A tryptophan sat midway along one helix of the target, a DUF6572 domain-containing protein from Reyranella sp., with a histidine about one turn away on either side. An antibody Fv lay across this helix and reached over to a neighboring one. The binding changes described here, like the structures, came from computational prediction rather than observation.

Target sequence: MSIEQPNTIDFLAHDKKCRRAVLFISDHLDWEQDEDAHLELLQDKLNHYIWAIQHGKAGEAMPELKGLPVSIIVWGSHPLSDNAKKYYDLAKKRASELGFSLEFDLEGKSFGTR

Starting antibody: VH: QVQLQQSGPELVRPGVSVKISCKGSGHNFTDYYIHWVRQSHVKSLEWIGVISPKTGFTNYNQRFKGKATMTVDKSSSTAYLELARLTSEDSAIYYCSRSEEDEEGYLDYWGQGTTLTVSS VL: DIMLTQSPLSLPVSLGDQASISCRSSQGLLLAILRNFIEWYLQKPGQSPKLLIYKTSNRESGVPDRFSGSGSGTDFILKISRVEAEDLGVYYCFQSNLMPNTFGGGTKLEIK

Folding the sequences together gives this model.
Amino acid sequence: MSIEQPNTIDFLAHDKKCRRAVLFISDHLDWEQDEDAHLELLQDKLNHYIWAIQHGKAGEAMPELKGLPVSIIVWGSHPLSDNAKKYYDLAKKRASELGFSLEFDLEGKSFGTR
Amino acid sequence: QVQLQQSGPELVRPGVSVKISCKGSGHNFTDYYIHWVRQSHVKSLEWIGVISPKTGFTNYNQRFKGKATMTVDKSSSTAYLELARLTSEDSAIYYCSRSEEDEEGYLDYWGQGTTLTVSS
Amino acid sequence: DIMLTQSPLSLPVSLGDQASISCRSSQGLLLAILRNFIEWYLQKPGQSPKLLIYKTSNRESGVPDRFSGSGSGTDFILKISRVEAEDLGVYYCFQSNLMPNTFGGGTKLEIK
Repeated sequence: MSIEQPNTIDFLAHDKKCRRAVLFISDHLDWEQDEDAHLELLQDKLNHYIWAIQHGKAGEAMPELKGLPVSIIVWGSHPLSDNAKKYYDLAKKRASELGFSLEFDLEGKSFGTR
Repeated sequence: QVQLQQSGPELVRPGVSVKISCKGSGHNFTDYYIHWVRQSHVKSLEWIGVISPKTGFTNYNQRFKGKATMTVDKSSSTAYLELARLTSEDSAIYYCSRSEEDEEGYLDYWGQGTTLTVSS
Repeated sequence: DIMLTQSPLSLPVSLGDQASISCRSSQGLLLAILRNFIEWYLQKPGQSPKLLIYKTSNRESGVPDRFSGSGSGTDFILKISRVEAEDLGVYYCFQSNLMPNTFGGGTKLEIK
């Protein structure tokens, strides 16, 4: 599943090293093709993830995740555009206000090396 | 026909607790979230929280944490709202309502309401 | 919390009039992250609220087509094309996009 399926959680993991629940978005789209459509897909996907967090869906699927801090990691295939960087800055602040983190990981290089 | 039948009116003294019931019928009770909402003259409609009958998951409006406790009994298709340390400010009509277990989240059926009067 | 502000608080009408009720949601910073769907409920005297409109513009089953909802972003409107006596009561907007779920303060539709 990917960012193109707005009503799904693409991947859920227990990050044992950081002691958190991680909900991944798979974002294979480039930012040069249709930036506005890409931002809309990301917003829809994030709304579904926020709903899932607020309804305890991670702990429902994997009981060991109950009560852990939650992070959303977007696993992107392409570097962010300037406008996407601005969107992510705002989205990260919003996530923090809601009590979780949002991270962008280009090609998954950061996750798994921690 | 979908029905949410609530327990009858309560008249209580300050400082006690009360437990309001909401019995569902005409639908598969565990397929729907149960919400609690109160209505007072001062603050109109206030959302108290949501409970999943399937999993027991709860999410409370922070304003009601420590005041309200939501539980369910799947075998009797009944949701409960317990209110603690009552004061006159808790006097209101308390509603249960339901939403599908999906992202839409709107409240499609409501109980008839339970009037709580906390006399000073 | 998402605050919903309804206007007007009271809307006096004559039967047969068109009525419009506004609901404005609070918003975050620029580039709003959340899509705001709004529901509309009618509460008649002595009754519990009843769903009229879900997801901003969809009429619930059994709701007359004189009711219509519209809006986007932070500004939403419920319209009644020709008010009938059965339409009188208090209208509430509601959001469940982000917990805690919240209601508007209500708009009383009443006879002049």

Numbering ran sequentially along each chain, not by an antibody scheme. Antibody residues carry a VH or VL label, and all others belong to the target. At the start, VH faced H48, W51 and the stretch from Q54 to E60, while VL met N47, Q54, H55 and the neighboring helix from L90 to L98. Each round mutated the baseline, meaning the best design so far.

The first round made VH E101S in CDR-H3, where the glutamate had no stable contact with the target. Carrying this mutation, the antibody was predicted to bind more strongly, and it became the baseline. The serine's backbone hydrogen-bonded to K57. Nearby, VH E104 took over the hydrogen bond to H48 from VH E103 and settled against W51, while VH D102 lost its backbone bond to W51. Removing a charge from this very acidic loop probably let it rearrange.

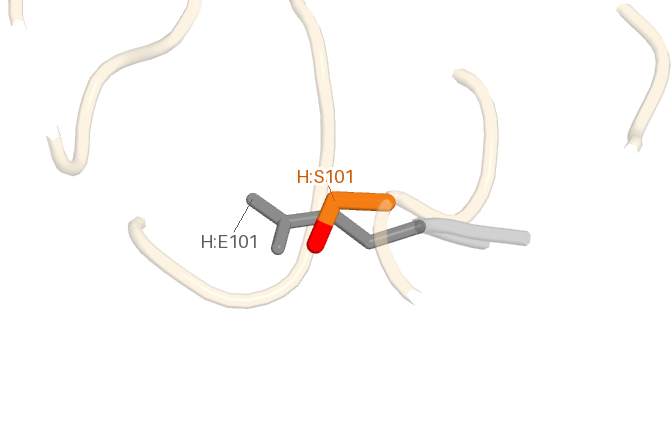
VH E101S, with no target residue close enough to draw; close-ups show the old side chain in gray, the new one in orange and target residues in blue. Only one of the repeated predictions is pictured each time, with dashes for its possible hydrogen bonds; the text counts only contacts that most of the models share.

Next came VL M99V in CDR-L3. The methionine had lain against Q54 and H55 and bonded to Q54 through its backbone. The predicted binding call was an improvement, and the mutation was kept. Valine preserved both interactions with Q54 but no longer reached H55. A compact, branched side chain may have steadied the backbone better than flexible methionine.

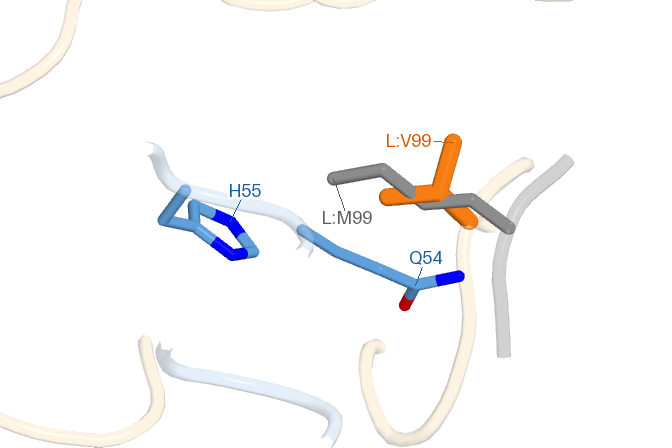
VL M99V beside target Q54 and H55.

Round three tried VH F57Y in CDR-H2, where the ring rested on Q54, H55 and G56. The mutation was judged likely to be very detrimental to binding. The variant could not be placed reliably, so there were no new contacts to read. Tyrosine adds only a hydroxyl, which suggested that this spot at the helix end lacked either room or a partner for a polar tip.

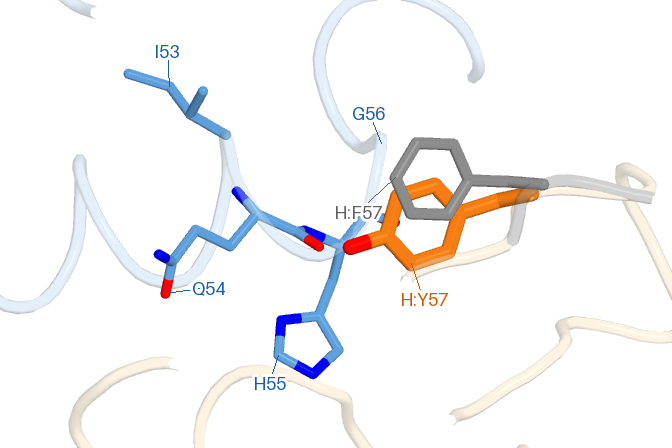
VH F57Y overlaid on the baseline pose, with target I53, Q54, H55 and G56.

VL L98G changed a CDR-L3 leucine that touched the target's own L98. Set against the baseline, the variant's predicted binding was far inferior. No dependable complex emerged. Glycine would both remove the hydrophobic contact and loosen the loop, and either could have mattered.

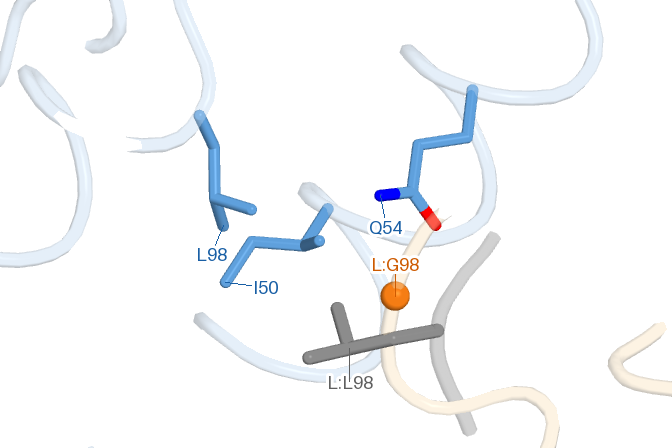
VL L98G near target I50, Q54 and L98.

Round five made VL V99S, replacing the valine that lay against Q54 and bonded to it through the backbone. As far as predicted binding went, this was strongly detrimental, and the binding mode became uncertain. Serine could in principle make the same backbone bond, so the nonpolar bulk shared by methionine and valine seemed to be needed too.

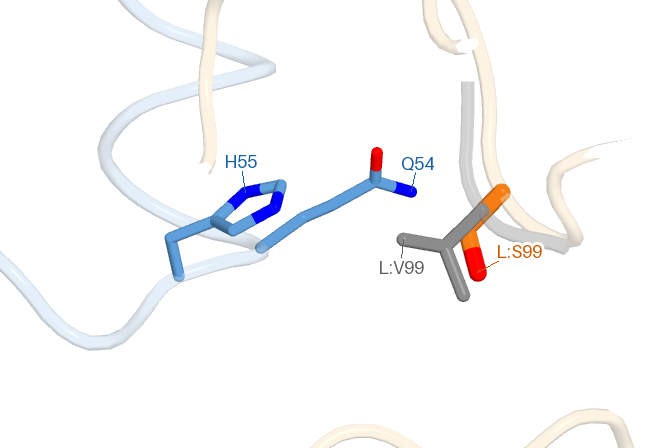
VL V99S overlaid on the baseline pose, with target Q54 and H55.

Round six combined VH V50R, VH S101D, VL L29K and VL L34F. VH V50 had grazed H55 and VL L29 had grazed Q43, while the backbones of VH S101 and VL L34 bonded to K57 and N47, respectively. The sequence containing these mutations was predicted to bind much more loosely. It had no trustworthy pose, and no single cause could be assigned. Arginine crowding H55 and the return of an acid to CDR-H3 were among the possibilities.

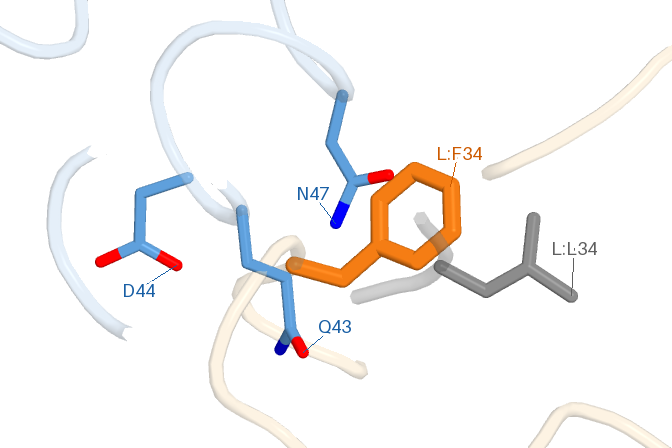
VL L34F overlaid on the baseline pose, with target Q43, D44 and N47.

VH E104P and VL L98I followed together. The glutamate had hydrogen-bonded to H48 and leaned on H48 and W51, and the leucine had met target L98. Carrying both, the antibody formed a weaker predicted interaction than the baseline. Proline retained only the W51 contact, isoleucine still met target L98, and a salt bridge from VH K54 to E60 disappeared. The lost polar contacts or isoleucine's different branching might have been responsible, but the pair could not be separated.

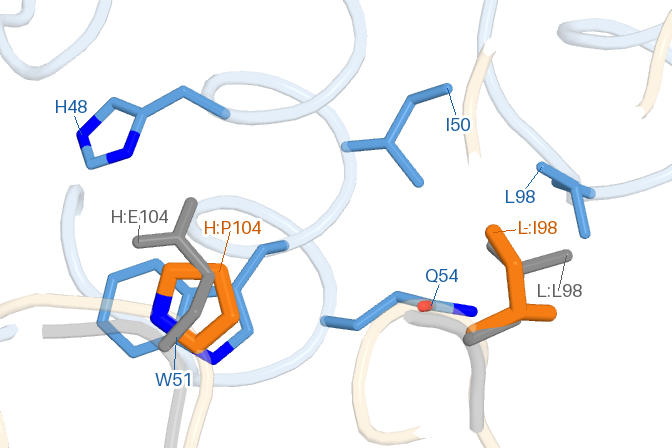
VH E104P and VL L98I with target H48, I50, W51, Q54 and L98.

Round eight paired VH V50F with VH N59G in CDR-H2. The valine had only brushed H55, and the asparagine had hydrogen-bonded to the backbone of Q54. The computed call was weakened binding. Phenylalanine made fuller contact with H55, but glycine made no lasting contact. Plausibly the added packing did not repay the lost hydrogen bond, though neither mutation was tried alone.

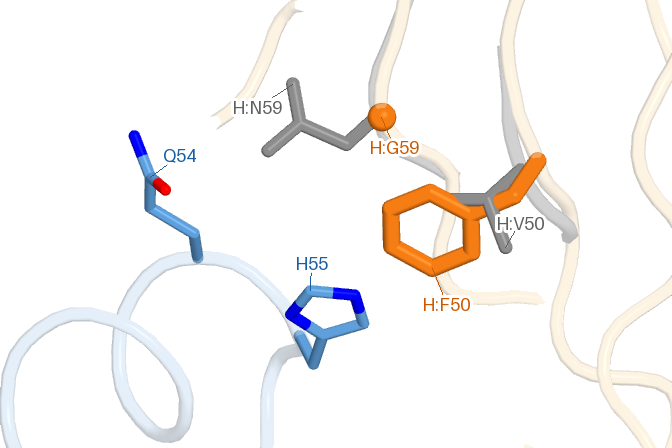
VH V50F and VH N59G beside target Q54 and H55.

Round nine brought VH T55N, VH E103V, VL L29K and VL L31I. VH T55 had rested against E60, VH E103 and VL L29 had skimmed W51 and Q43, respectively, and VL L31 had no consistent contact in this baseline. The set was expected to harm binding severely. With no reliable placement, the contacts offered no explanation.

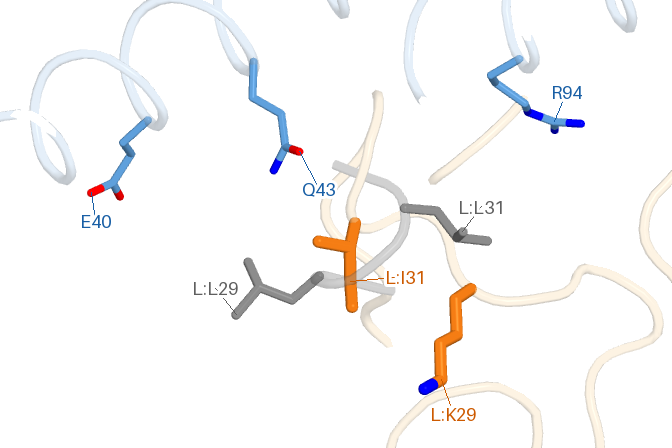
VL L31I and VL L29K near target E40, Q43 and R94.

VH Y33Q altered a CDR-H1 tyrosine that lay against W51 and H55 and hydrogen-bonded to K57. Compared with the baseline, this variant's modelled binding was inferior. Glutamine kept the H55 contact alone. VH S101 gained a hydrogen bond to K57, and VH D102 formed a salt bridge with it but also came near the like-charged E60. These new polar contacts apparently could not replace a ring against the tryptophan.

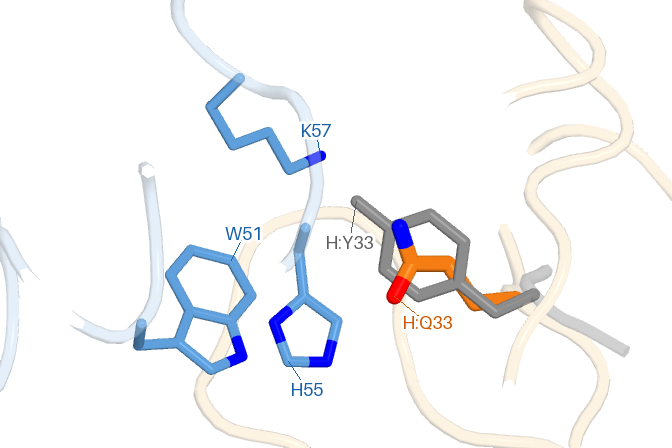
VH Y33Q with target W51, H55 and K57.

Round eleven joined VH F57Y to VL L29K, VL L31K and VL A32D. The phenylalanine had covered Q54 through G56, VL L29 had lightly touched Q43, VL L31 had no regular partner, and VL A32 had touched Y87 and bonded to it through its backbone. For predicted binding, the combination was very damaging, and no credible pose was found. VH F57Y had done as much alone, so little could be learned about the new charges in CDR-L1.

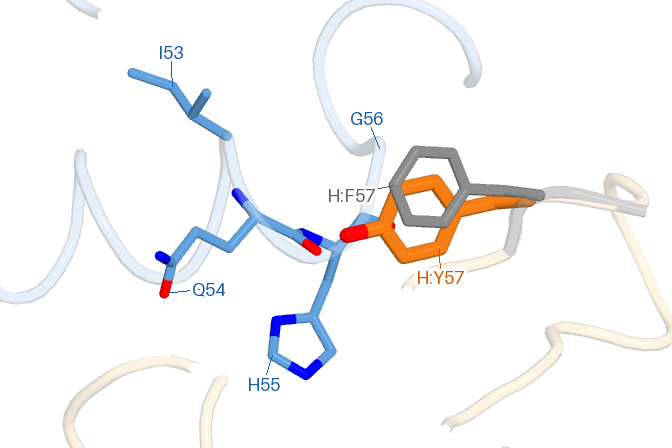
VH F57Y overlaid on the baseline pose near target I53, Q54, H55 and G56.

VL L98F put a ring in place of the leucine facing target L98. The sequence containing it was predicted to bind more loosely. Phenylalanine met I50 instead, VL A32 gained a backbone bond to Q43, and VH K54 lost its salt bridge to E60. Changes so far apart suggested that the larger side chain had nudged the whole antibody.

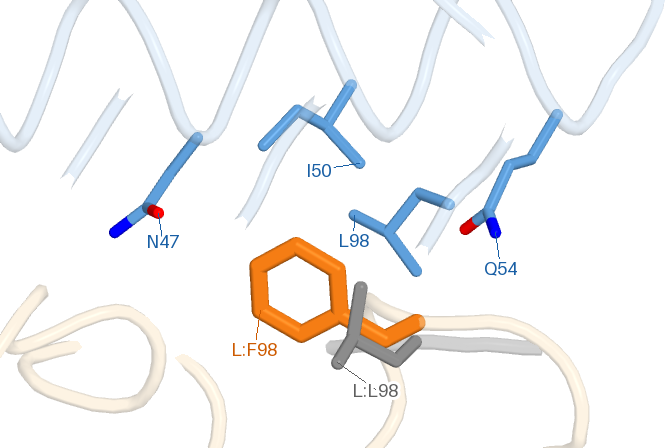
VL L98F among target N47, I50, Q54 and L98.

Round thirteen combined VH F57Y, at the ring over Q54, H55 and G56, with VL A32N, at the alanine against Y87. Carrying these, the antibody had a far weaker predicted interaction. Its position on the target was unresolved. The tyrosine could again have accounted for this, leaving the asparagine's effect unknown.

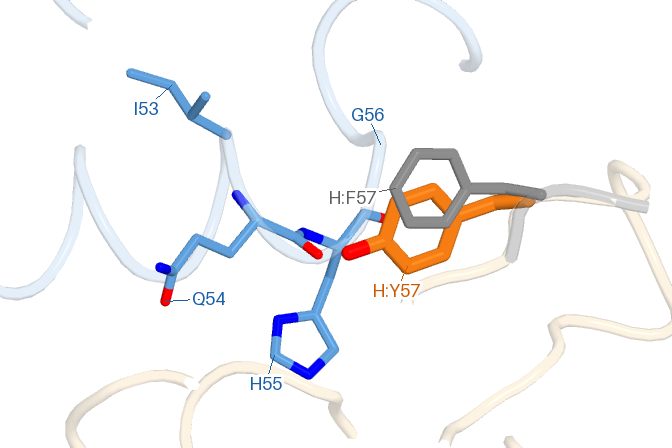
VH F57Y overlaid on the baseline pose beside target I53, Q54, H55 and G56.

VL R35F replaced a CDR-L1 arginine that made only glancing contact with D44 and N47. The predicted call was greatly weakened binding. Phenylalanine found no steady partner, the antibody shifted, and the salt bridge between VH K54 and E60 was lost. Light as its contacts looked, the arginine had probably helped orient the antibody by offering a positive charge to the acidic patch around D44.

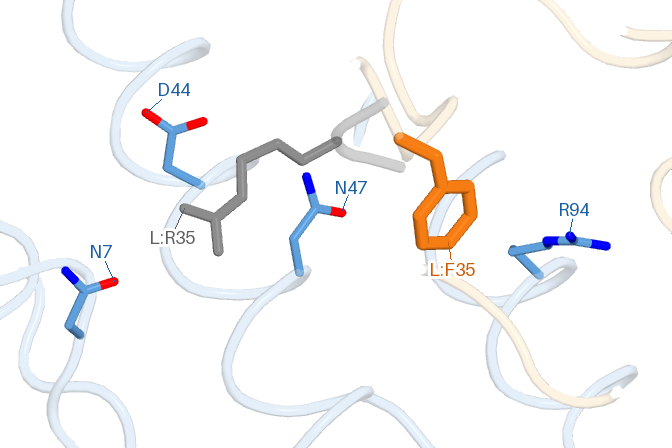
VL R35F with target N7, D44, N47 and R94.

Round fifteen made VH Y33F, VH E104P, VL L31Q and VL N97T. The tyrosine had touched W51 and H55 and bonded to K57, and the glutamate had touched H48 and W51 and bonded to H48. VL L31 had no stable contact, and VL N97 just reached Q54. Together they were judged likely to benefit binding, and all four entered the baseline.

Phenylalanine and proline kept the packing of their predecessors without the hydrogen bonds. Glutamine remained unengaged, threonine brushed N47 and Q54, and VL I33 gained contact with Y87 and L90, plus a backbone bond to Y87. No one mutation could take the credit. Still, beside VH Y33Q, the result suggested that the ring mattered more than the hydroxyl at VH 33. It also showed that VH E104P, part of a weaker pair in round seven, could be accommodated in different company.

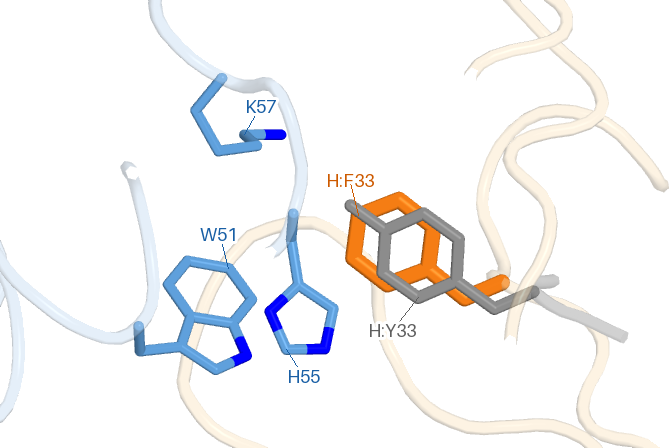
VH Y33F with target W51, H55 and K57.

VL F37Y and VL N101F came next. The CDR-L1 phenylalanine had grazed N47, and the CDR-L3 asparagine had no persistent contact. Set against the baseline, the variant's computed binding was superior, and both mutations were carried forward. Tyrosine still only grazed N47, whereas the new phenylalanine lay against H55. VL T97 gained a backbone bond to Q54, and VL L29 lost one to R94. Fuller enclosure of H55 was the most visible explanation, although it was not isolated.

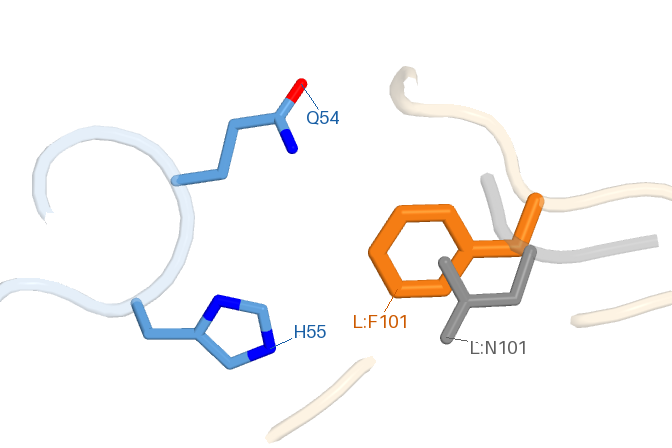
VL N101F beside target Q54 and H55.

Round seventeen applied VL L98F to the new baseline, where the leucine still met target L98. As far as predicted binding went, it was strongly detrimental. This time the complex could not be modelled with confidence. The ring had fared poorly in both backgrounds, which suggested a space fitted to leucine.

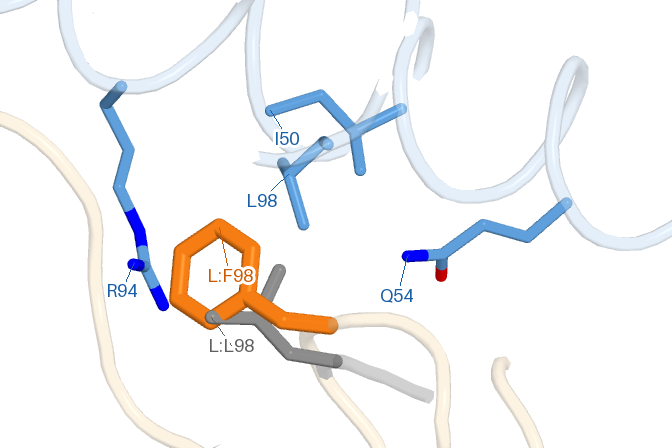
VL L98F near target I50, Q54, R94 and L98.

The best design overall was that of round sixteen, with a confidently modelled interface and far better predicted binding than the start. It carried VH Y33F, E101S and E104P, and VL L31Q, F37Y, N97T, M99V and N101F.

Final antibody: VH: QVQLQQSGPELVRPGVSVKISCKGSGHNFTDYFIHWVRQSHVKSLEWIGVISPKTGFTNYNQRFKGKATMTVDKSSSTAYLELARLTSEDSAIYYCSRSESDEPGYLDYWGQGTTLTVSS VL: DIMLTQSPLSLPVSLGDQASISCRSSQGLLQAILRNYIEWYLQKPGQSPKLLIYKTSNRESGVPDRFSGSGSGTDFILKISRVEAEDLGVYYCFQSTLVPFTFGGGTKLEIK

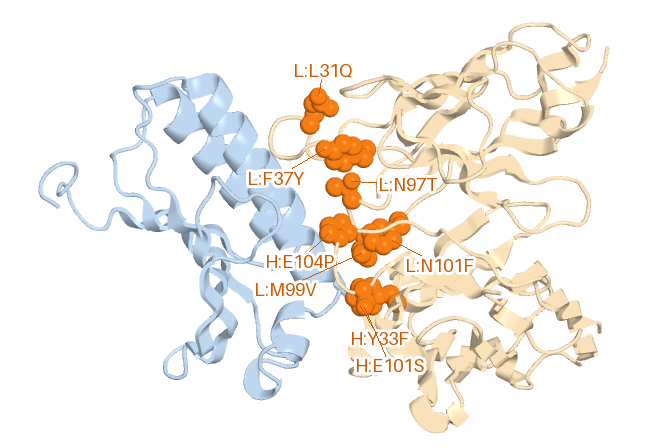
The whole final complex, with the target in pale blue, the antibody in pale orange and side chains that differ from the start as orange spheres.

The predictions favored surrounding target H55 with nonpolar side chains: phenylalanines at VH 33, VH 57 and VL 101, with valine at VH 50. They favored compact, nonpolar valine at VL 99 against Q54, which was also held by hydrogen bonds from VH N59 and the CDR-L3 backbone. Small, neutral serine suited VH 101 near K57, and proline at VH 104 covered H48 and W51. Hydrophobic contacts came from VL L98 against target L98, VL I33 against Y87, L90 and A91, and VL L34 against L46 and I50. The acidic edges were met by positive charges, with VL R35 bridging to E40 and D44 in the final model and VH K54 to E60.

The predictions disfavored a hydroxyl on the VH 57 ring, glutamine in place of the VH 33 ring, serine at VL 99, glycine or phenylalanine at VL 98, and phenylalanine in place of VL R35. Mutations seen only in combination, including the recurring VL L29K, remained individually unproven.